# Shaping a small helical binder for a PRC-barrel protein

The surface this binder covers is a patch of beta strands and their neighbouring loops. The strands carry mostly polar and charged side chains, one loop presents a tyrosine, and another holds two leucines between glycines. The patch belongs to our target, a PRC-barrel domain-containing protein from Pseudomonadota, and the binder is a helical miniprotein of 91 residues.

Target sequence: MIDINSNIYDTGPGNNDHKGPGPELMGARTLTGDNVVNHADEYLGEVKEIMLDMQAGRIAYVVVAHGGLLGIGEKLFAIPWTALTLDTVNKRFILNIEKSHFDNAPGFDPEQWPDMADEIWVDSVHAHYGTKT

Starting binder: DRYLTKEEMKRIVEALIEFLRKHADEEEAKIIEEKLYEYYEKIDEEQAEEFLKVIYNVMPAVDNSARIAEKFKYLQKYGDVEEIVEFILEQ

Modelled complex:
Amino acid sequence: MIDINSNIYDTGPGNNDHKGPGPELMGARTLTGDNVVNHADEYLGEVKEIMLDMQAGRIAYVVVAHGGLLGIGEKLFAIPWTALTLDTVNKRFILNIEKSHFDNAPGFDPEQWPDMADEIWVDSVHAHYGTKT
Amino acid sequence: DRYLTKEEMKRIVEALIEFLRKHADEEEAKIIEEKLYEYYEKIDEEQAEEFLKVIYNVMPAVDNSARIAEKFKYLQKYGDVEEIVEFILEQ
């Protein structure tokens, strides 16, 4: 059985010791489970789901799990794709906000996903992260 | 796919408690320790993968260093009990 390596980051073409899908393509399963950190080296959470705009064929949001203790009280947060930077060296996402700002973002329960087509919800999420709809 | 004996889970829990006592304030540490033991008592050996996923958040609750989170995530998937315990205790 060939185990698809959860680490299929491509470090670039300059030294081809690492055979991968290329620096501009990533497997969705590889991205799920990655840590999200900020520039202050603080852990913000873990990627739980990637929301695709099926009409455009693009990533709309990355859903991040944050908070909770021992499986209780964890909340999900939809983060616009354009607010994130992928750090291929350390295999993580970077979201440039203070931890307290993220802690104050509107989250949702894993069993109660918002209507992501609701323009009010969409506008509020993008306003929170300073991104364009 | 992970399997841990109850004794191995206990070793990880005890390492986490030592981490908590070193890094958290006394009141916070006691609260988390109590919840950690309650969780440990409920879980069985067939839930080892769930156990590792659930306890992943204990260290970030008191020390949210990205490097700790990244190393533990690697050990959660690939580390044996000795590596996990040693890492926790070294922090």

Nothing here is measured: every structure and every outcome is computed.

At the start, binder helices 2 and 3 meet the target's leucine loop, with I32 against target L69, and L36, V54 and V58 against target L70. Binder Y56, P60 and A69 gather around target Y43. The backbones of binder N64 and A66 hydrogen-bond to those of target Y43 and D41, and on helix 4, E70 and K73 form salt bridges with target R92 and E46. Each round makes one or more swaps in the current lead, the best design so far.

Round 1. Carrying Y56->R and P60->L in helix 3, the binder forms a stronger predicted interaction than the starting design. R56 keeps the tyrosine's hydrogen bond to target N35 and trades packing against Y43 for a salt bridge with E46, while L60 takes over the proline's contact with Y43. Binder K53 also pairs with target E46, and binder K35 and Y39 reach target L70. Meanwhile, binder K73 leaves target N35 and E46, and binder N64 leaves target E42. Arginine suits an acidic neighbour and leucine suits a helix better than proline, so either swap could be responsible. Both are kept.

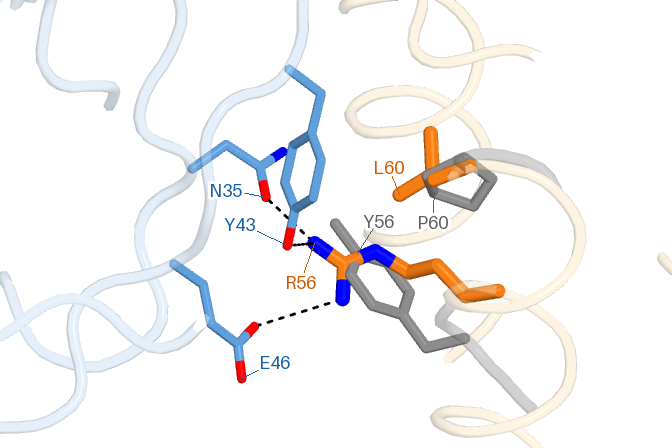
Y56->R and P60->L beside target N35, Y43 and E46, with old side chains in gray, new ones in orange and target residues in blue. Dashes in these pictures mark polar contacts in a single prediction; the text counts only contacts that most of the models share.

Round 2. From what the model says, Y39->L with A69->S likely diminishes binding sharply. In the current lead, Y39 on helix 2 rests against target L70, while A69 on helix 4 touches target Y43 and makes a backbone hydrogen bond to N35. The variant cannot be placed reliably on the target, so its contacts are unknown. Leucine may lack the tyrosine's reach, or serine's hydroxyl may sit poorly against the ring of Y43. Neither swap is kept.

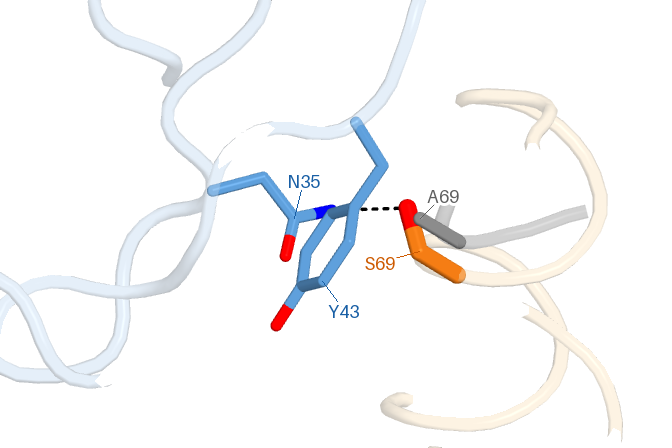
A69->S with target N35 and Y43.

Round 3. Versus the current lead, K53->I with A69->G is predicted to bind far worse. No dependable complex emerges, and both are dropped. Isoleucine cannot replace the lysine's salt bridge to target E46, while glycine removes the methyl group facing target Y43 and tends to loosen a helix. Either loss could matter.

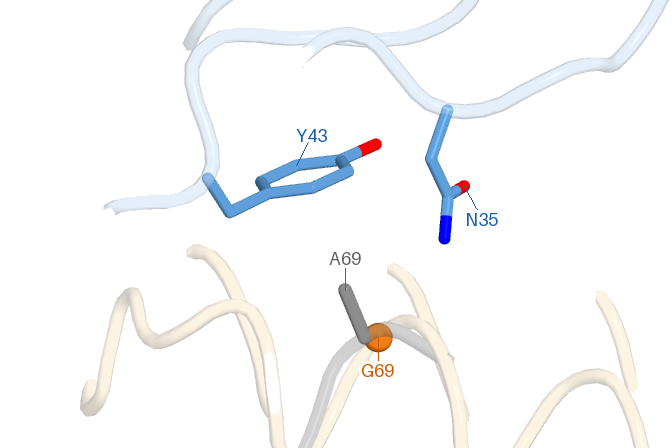
A69->G next to target N35 and Y43.

Round 4. Carrying N57->L and L60->W, the binder forms a much weaker modelled interaction than the current lead, which stays. On helix 3, N57 only grazes target G68, and L60 lies against target Y43. Tryptophan may be too large here, but the variant's position is too uncertain to single out either swap.

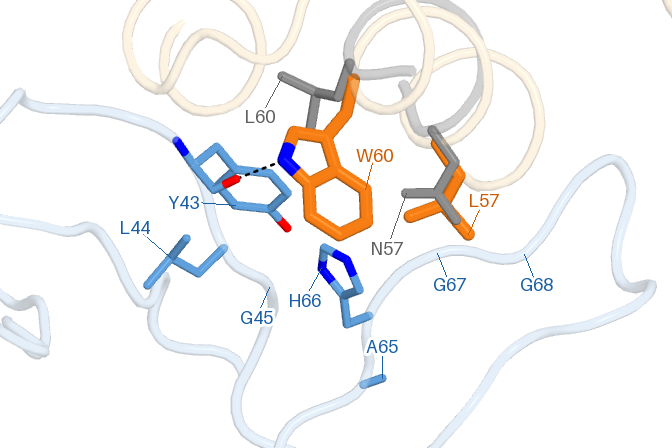
N57->L and L60->W among target residues including Y43, G67 and G68.

Round 5. The model suggests that K53->L with A66->F greatly diminishes binding. Leucine removes the charge that pairs with target E46. A66, at the start of helix 4, fits against target V37 and D41 where the two backbones meet, so a phenyl ring may crowd that junction. Without a trustworthy structure these remain guesses, and both swaps are discarded.

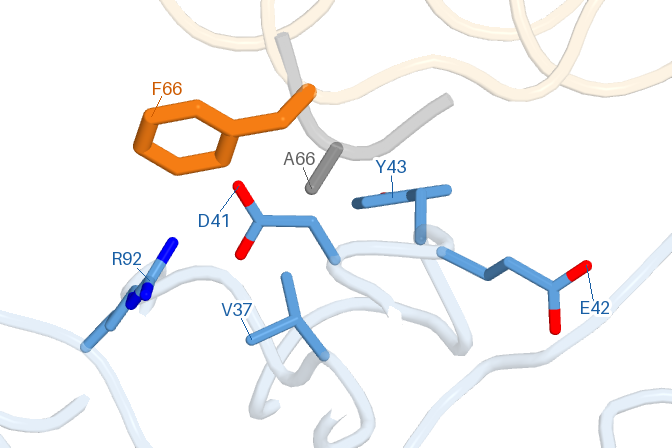
A66->F near target V37, D41, Y43 and R92.

Round 6. Versus the current lead, N64->H is expected to bind about equally well. In the loop before helix 4, histidine keeps both the backbone hydrogen bond to target Y43 and the contact with target K99. A bond made by the main chain can survive a change of side chain, which may explain the tolerance. The lead is unchanged.

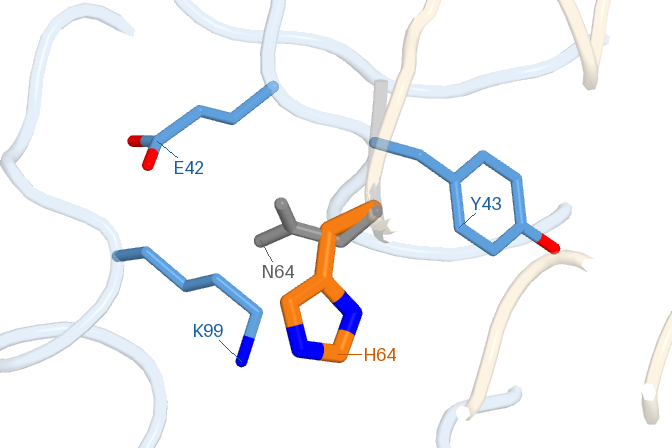
N64->H with target E42, Y43 and K99.

Round 7. With K53->N and E70->L, the binder's computed interaction is far weaker than the current lead's. No reliable arrangement is found, and neither swap stays. Asparagine gives up the salt bridge to target E46, and leucine puts a greasy group where binder E70 lightly brushes target N35, V37 and R92. K53 has now changed in three poor variants, but always alongside another swap, so its importance is unproven.

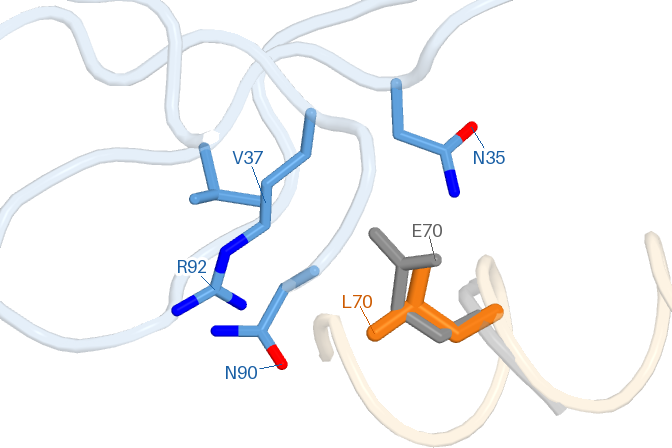
E70->L facing target N35, V37, N90 and R92.

Round 8. Going by the model, R67->P likely diminishes binding severely, and it is dropped. R67 hardly touches target D41, so lost contact explains little. Proline may instead distort the start of helix 4, next to binder A66 and its backbone hydrogen bond, though there is no clear structure to confirm this.

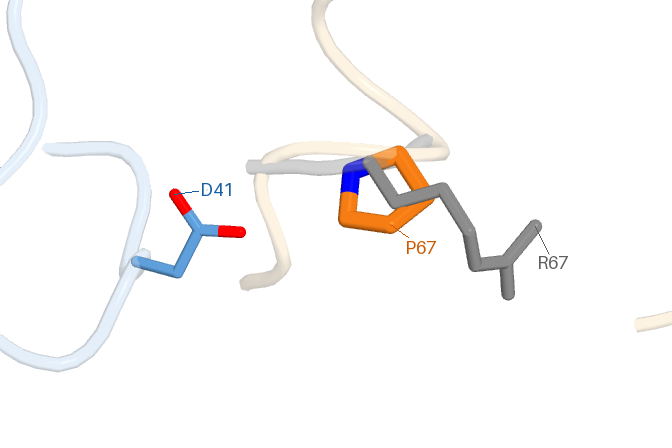
R67->P beside target D41.

Round 9. Versus the current lead, V54->S with N64->P is predicted to bind better. S54 on helix 3 still touches target L70, and P64 keeps the backbone bond to target Y43 and the contact with K99. Binder V58 now meets target L70, while binder K35 eases away from it. Proline may steady the loop, or the smaller serine may let the target's leucine settle differently. Both swaps enter the lead.

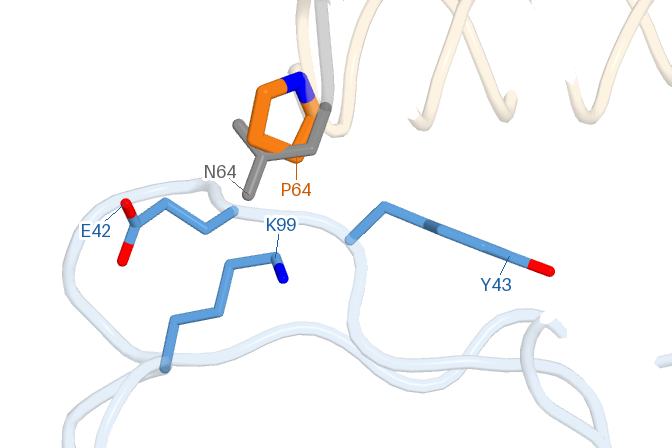
N64->P with target E42, Y43 and K99.

Round 10. Carrying V58->F and A66->F, the binder forms a far weaker predicted interaction than the current lead. F58 still meets target L69 and L70, and F66 keeps the alanine's contacts while adding target N35 and R92. However, binder E70 loses its salt bridge to target R92, and binder K73 switches from target D34 to E46. The added bulk may disturb the polar pairings along helix 4, a reminder that extra contacts need not mean a better fit. Neither swap is kept.

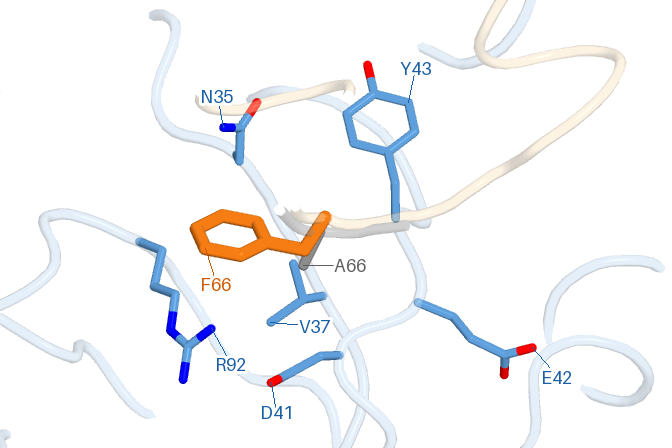
A66->F among target N35, V37, D41 and R92.

Round 11. From what the model says, A66->G likely diminishes binding greatly. The variant has no well-defined placement, and alanine stays. This single swap shows how much a methyl group can matter, presumably by filling the space against target V37 and D41, by stabilising the helix, or both.

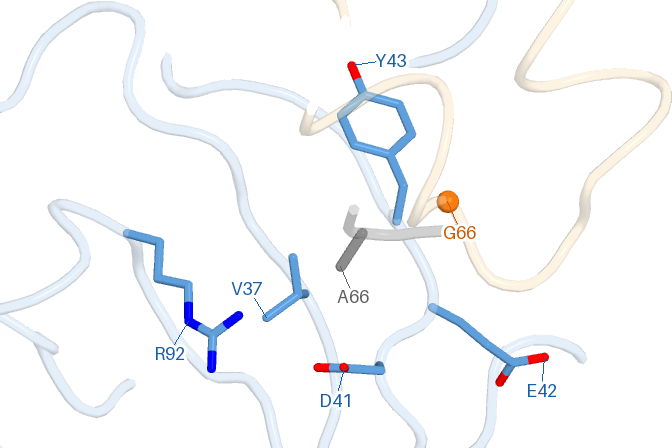
A66->G laid onto the earlier design's pose, with target V37, D41, E42, Y43 and R92.

Round 12. Versus the current lead, R56->A is computed to bind about as well. That is surprising, because arginine hydrogen-bonds to target N35 and Y43 and pairs with E46, whereas alanine makes no lasting contact. Perhaps those polar bonds barely repay the cost of shedding water, or binder K53 is partner enough for target E46. The lead keeps R56.

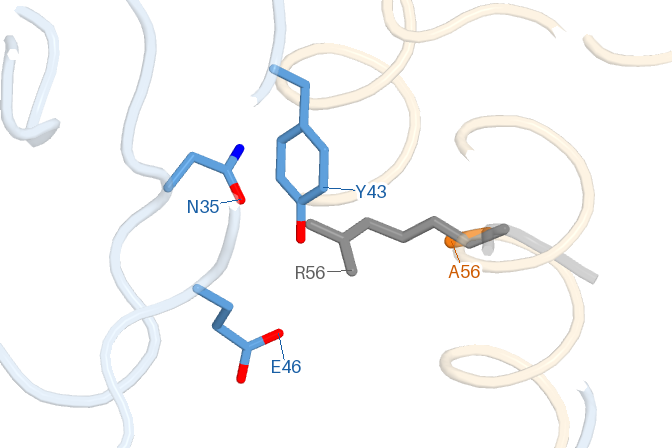
R56->A with target N35, Y43 and E46.

Round 13. Carrying S54->W, the binder forms a weaker predicted interaction than the current lead. Tryptophan touches target L70 as serine does, but binder V58 loses that leucine and binder K35 regains it. This reverses the shift seen in round 9, hinting that a small residue at 54 lets L70 sit against V58. Serine stays.

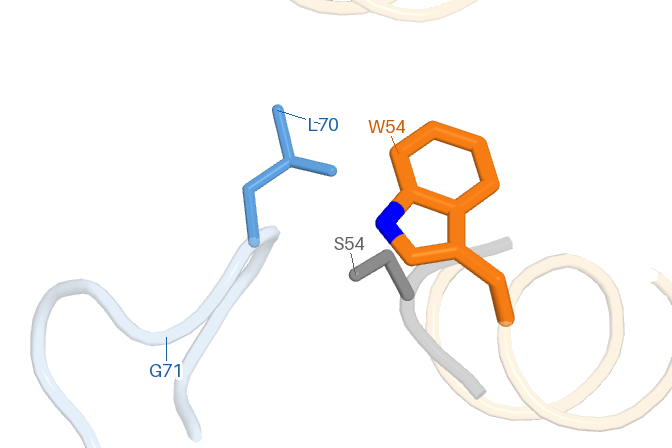
S54->W beside target L70 and G71.

Round 14. According to the model, Y39->F with L60->E likely diminishes binding by a wide margin. No credible complex results, and both are dropped. Phenylalanine removes only a hydroxyl from the ring facing target L70, while glutamate replaces a hydrophobic contact with target Y43 by a negative charge on an already acidic surface. The second looks more disruptive, but neither is tested alone.

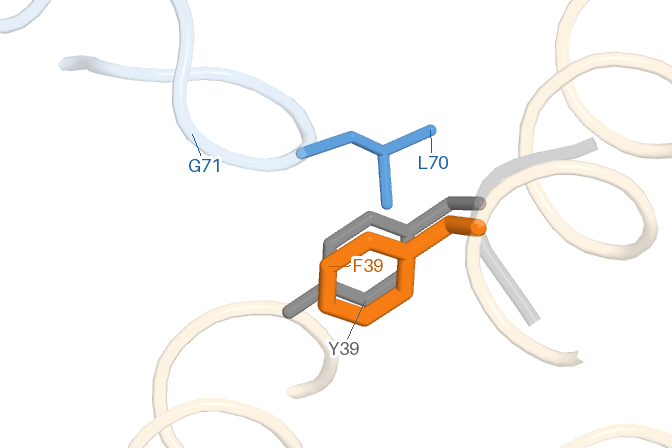
Y39->F near target L70 and G71.

Round 15. Versus the current lead, S54->W with R56->I is expected to bind far worse. W54 still touches target L70, and binder V58 again loses it. I56 makes no lasting contact, and binder K73 loses its salt bridge to target D34. The drop exceeds that of S54->W alone, yet alanine at 56 sheds the arginine's contacts harmlessly. Isoleucine's branched shape may therefore suit this helix poorly, at least alongside tryptophan. Neither swap stays.

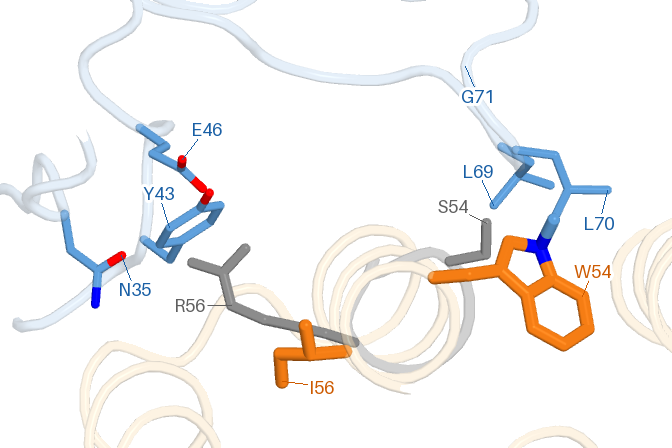
S54->W and R56->I with target N35, Y43, E46, L69 and L70.

Round 16. With V58->W and A66->L, the binder's modelled interaction is much weaker than the current lead's, and the pair is discarded. Both swaps enlarge compact side chains, one against target L69 and L70, the other against target V37 and D41. Crowding is plausible, as in round 10, although this variant cannot be positioned with confidence.

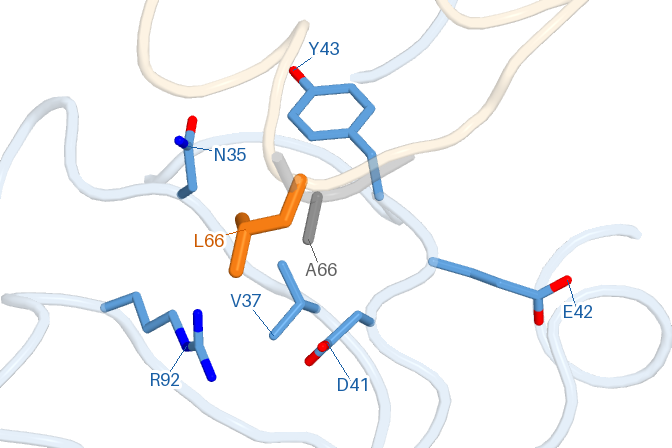
A66->L among target N35, V37, D41 and R92.

Round 17. From what the model says, the combination of K35->A, D44->S and A61->H likely enhances binding. H61 on helix 3 lies against target L69, which alanine scarcely reaches. Binder position 35 only skims target L70 before and after, and binder loop position 44 has no stable contact in either form. The histidine offers the most visible explanation, though its effect is not isolated. All three carry forward.

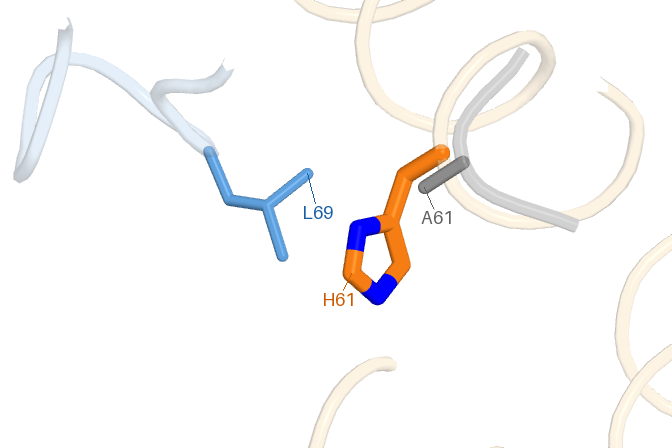
A61->H beside target L69.

Round 18. Versus the current lead, Q76->M is predicted to bind better, and it is kept. Neither side chain at this helix 4 position holds a contact with the target. Binder R56 actually loses its hydrogen bond to target N35, as does binder K73 with the backbone of target G33. The contacts do not explain this gain.

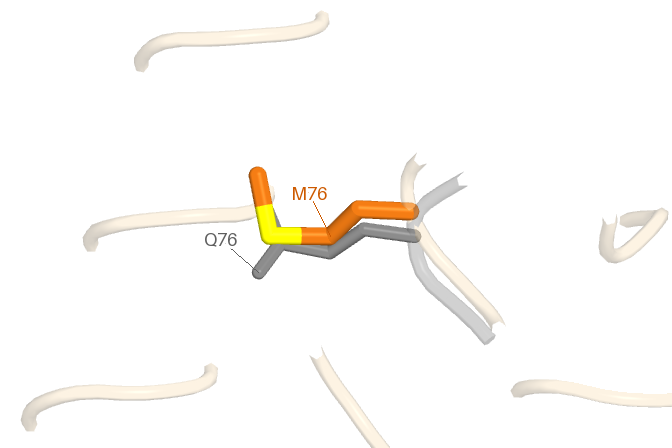
Q76->M, with no target residue close enough to be drawn.

Round 19. Carrying E70->F, the binder forms a far weaker predicted interaction than the current lead. Glutamate rests against target N35 and hydrogen-bonds to it, whereas phenylalanine merely brushes N35 and N90. The ring cannot replace that bond and probably suits this polar patch poorly, so E70 stays.

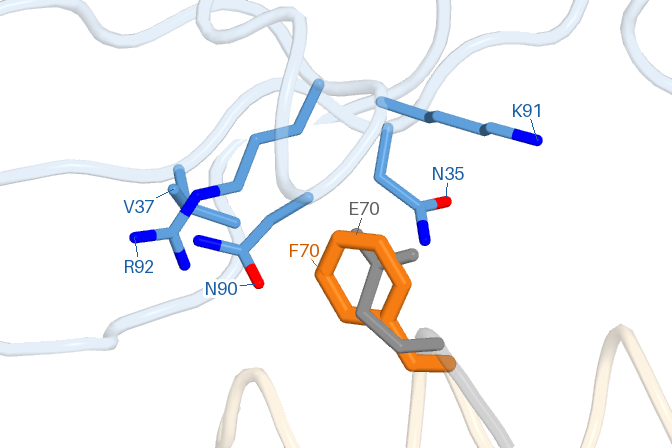
E70->F with target N35, V37, N90, K91 and R92.

The best design overall is the lead from round 18, carrying K35->A, D44->S, V54->S, Y56->R, P60->L, A61->H, N64->P and Q76->M. It is predicted to bind far better than the start, with a confidently modelled interface.

Final binder: DRYLTKEEMKRIVEALIEFLRKHADEEEAKIIEEALYEYYEKISEEQAEEFLKSIRNVMLHVDPSARIAEKFKYLMKYGDVEEIVEFILEQ

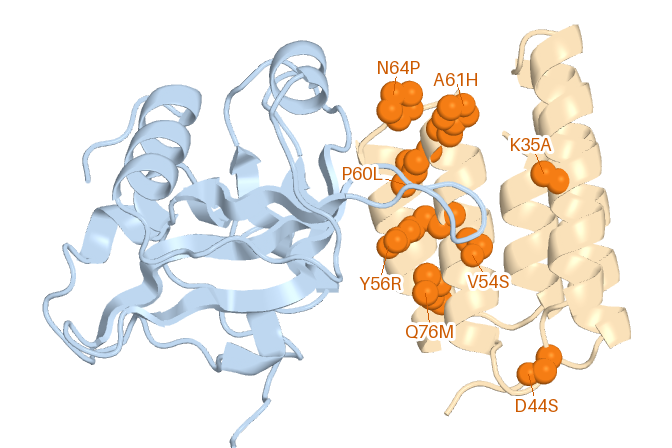
The whole final complex, with the target in pale blue, the binder in pale orange and side chains that differ from the start as orange spheres.

So what does this target want? Around its L69 and L70, the predictions favor a largely hydrophobic cradle made of binder I32, L36, Y39, V58 and H61, with a small residue at 54. Against target Y43, they favor leucine at binder position 60 and alanine at 69. Binder positions 64 and 66 supply backbone hydrogen bonds to target Y43 and D41. The first accommodates asparagine, histidine or proline, while the second does best as alanine.

On the strands, the predictions favor polar partners: binder K53 and R56 for target E46, binder K73 for target D34, and binder E70 for target N35, although R56 appears dispensable. The clearest things to avoid in the binder, each tested alone, are tryptophan at 54, glycine at 66, proline at 67 and phenylalanine at 70. Extra bulk at 58, 60 or 66, a negative charge at 60, and replacing Y39, K53 or A69 also look unfavorable, but that evidence comes only from paired swaps.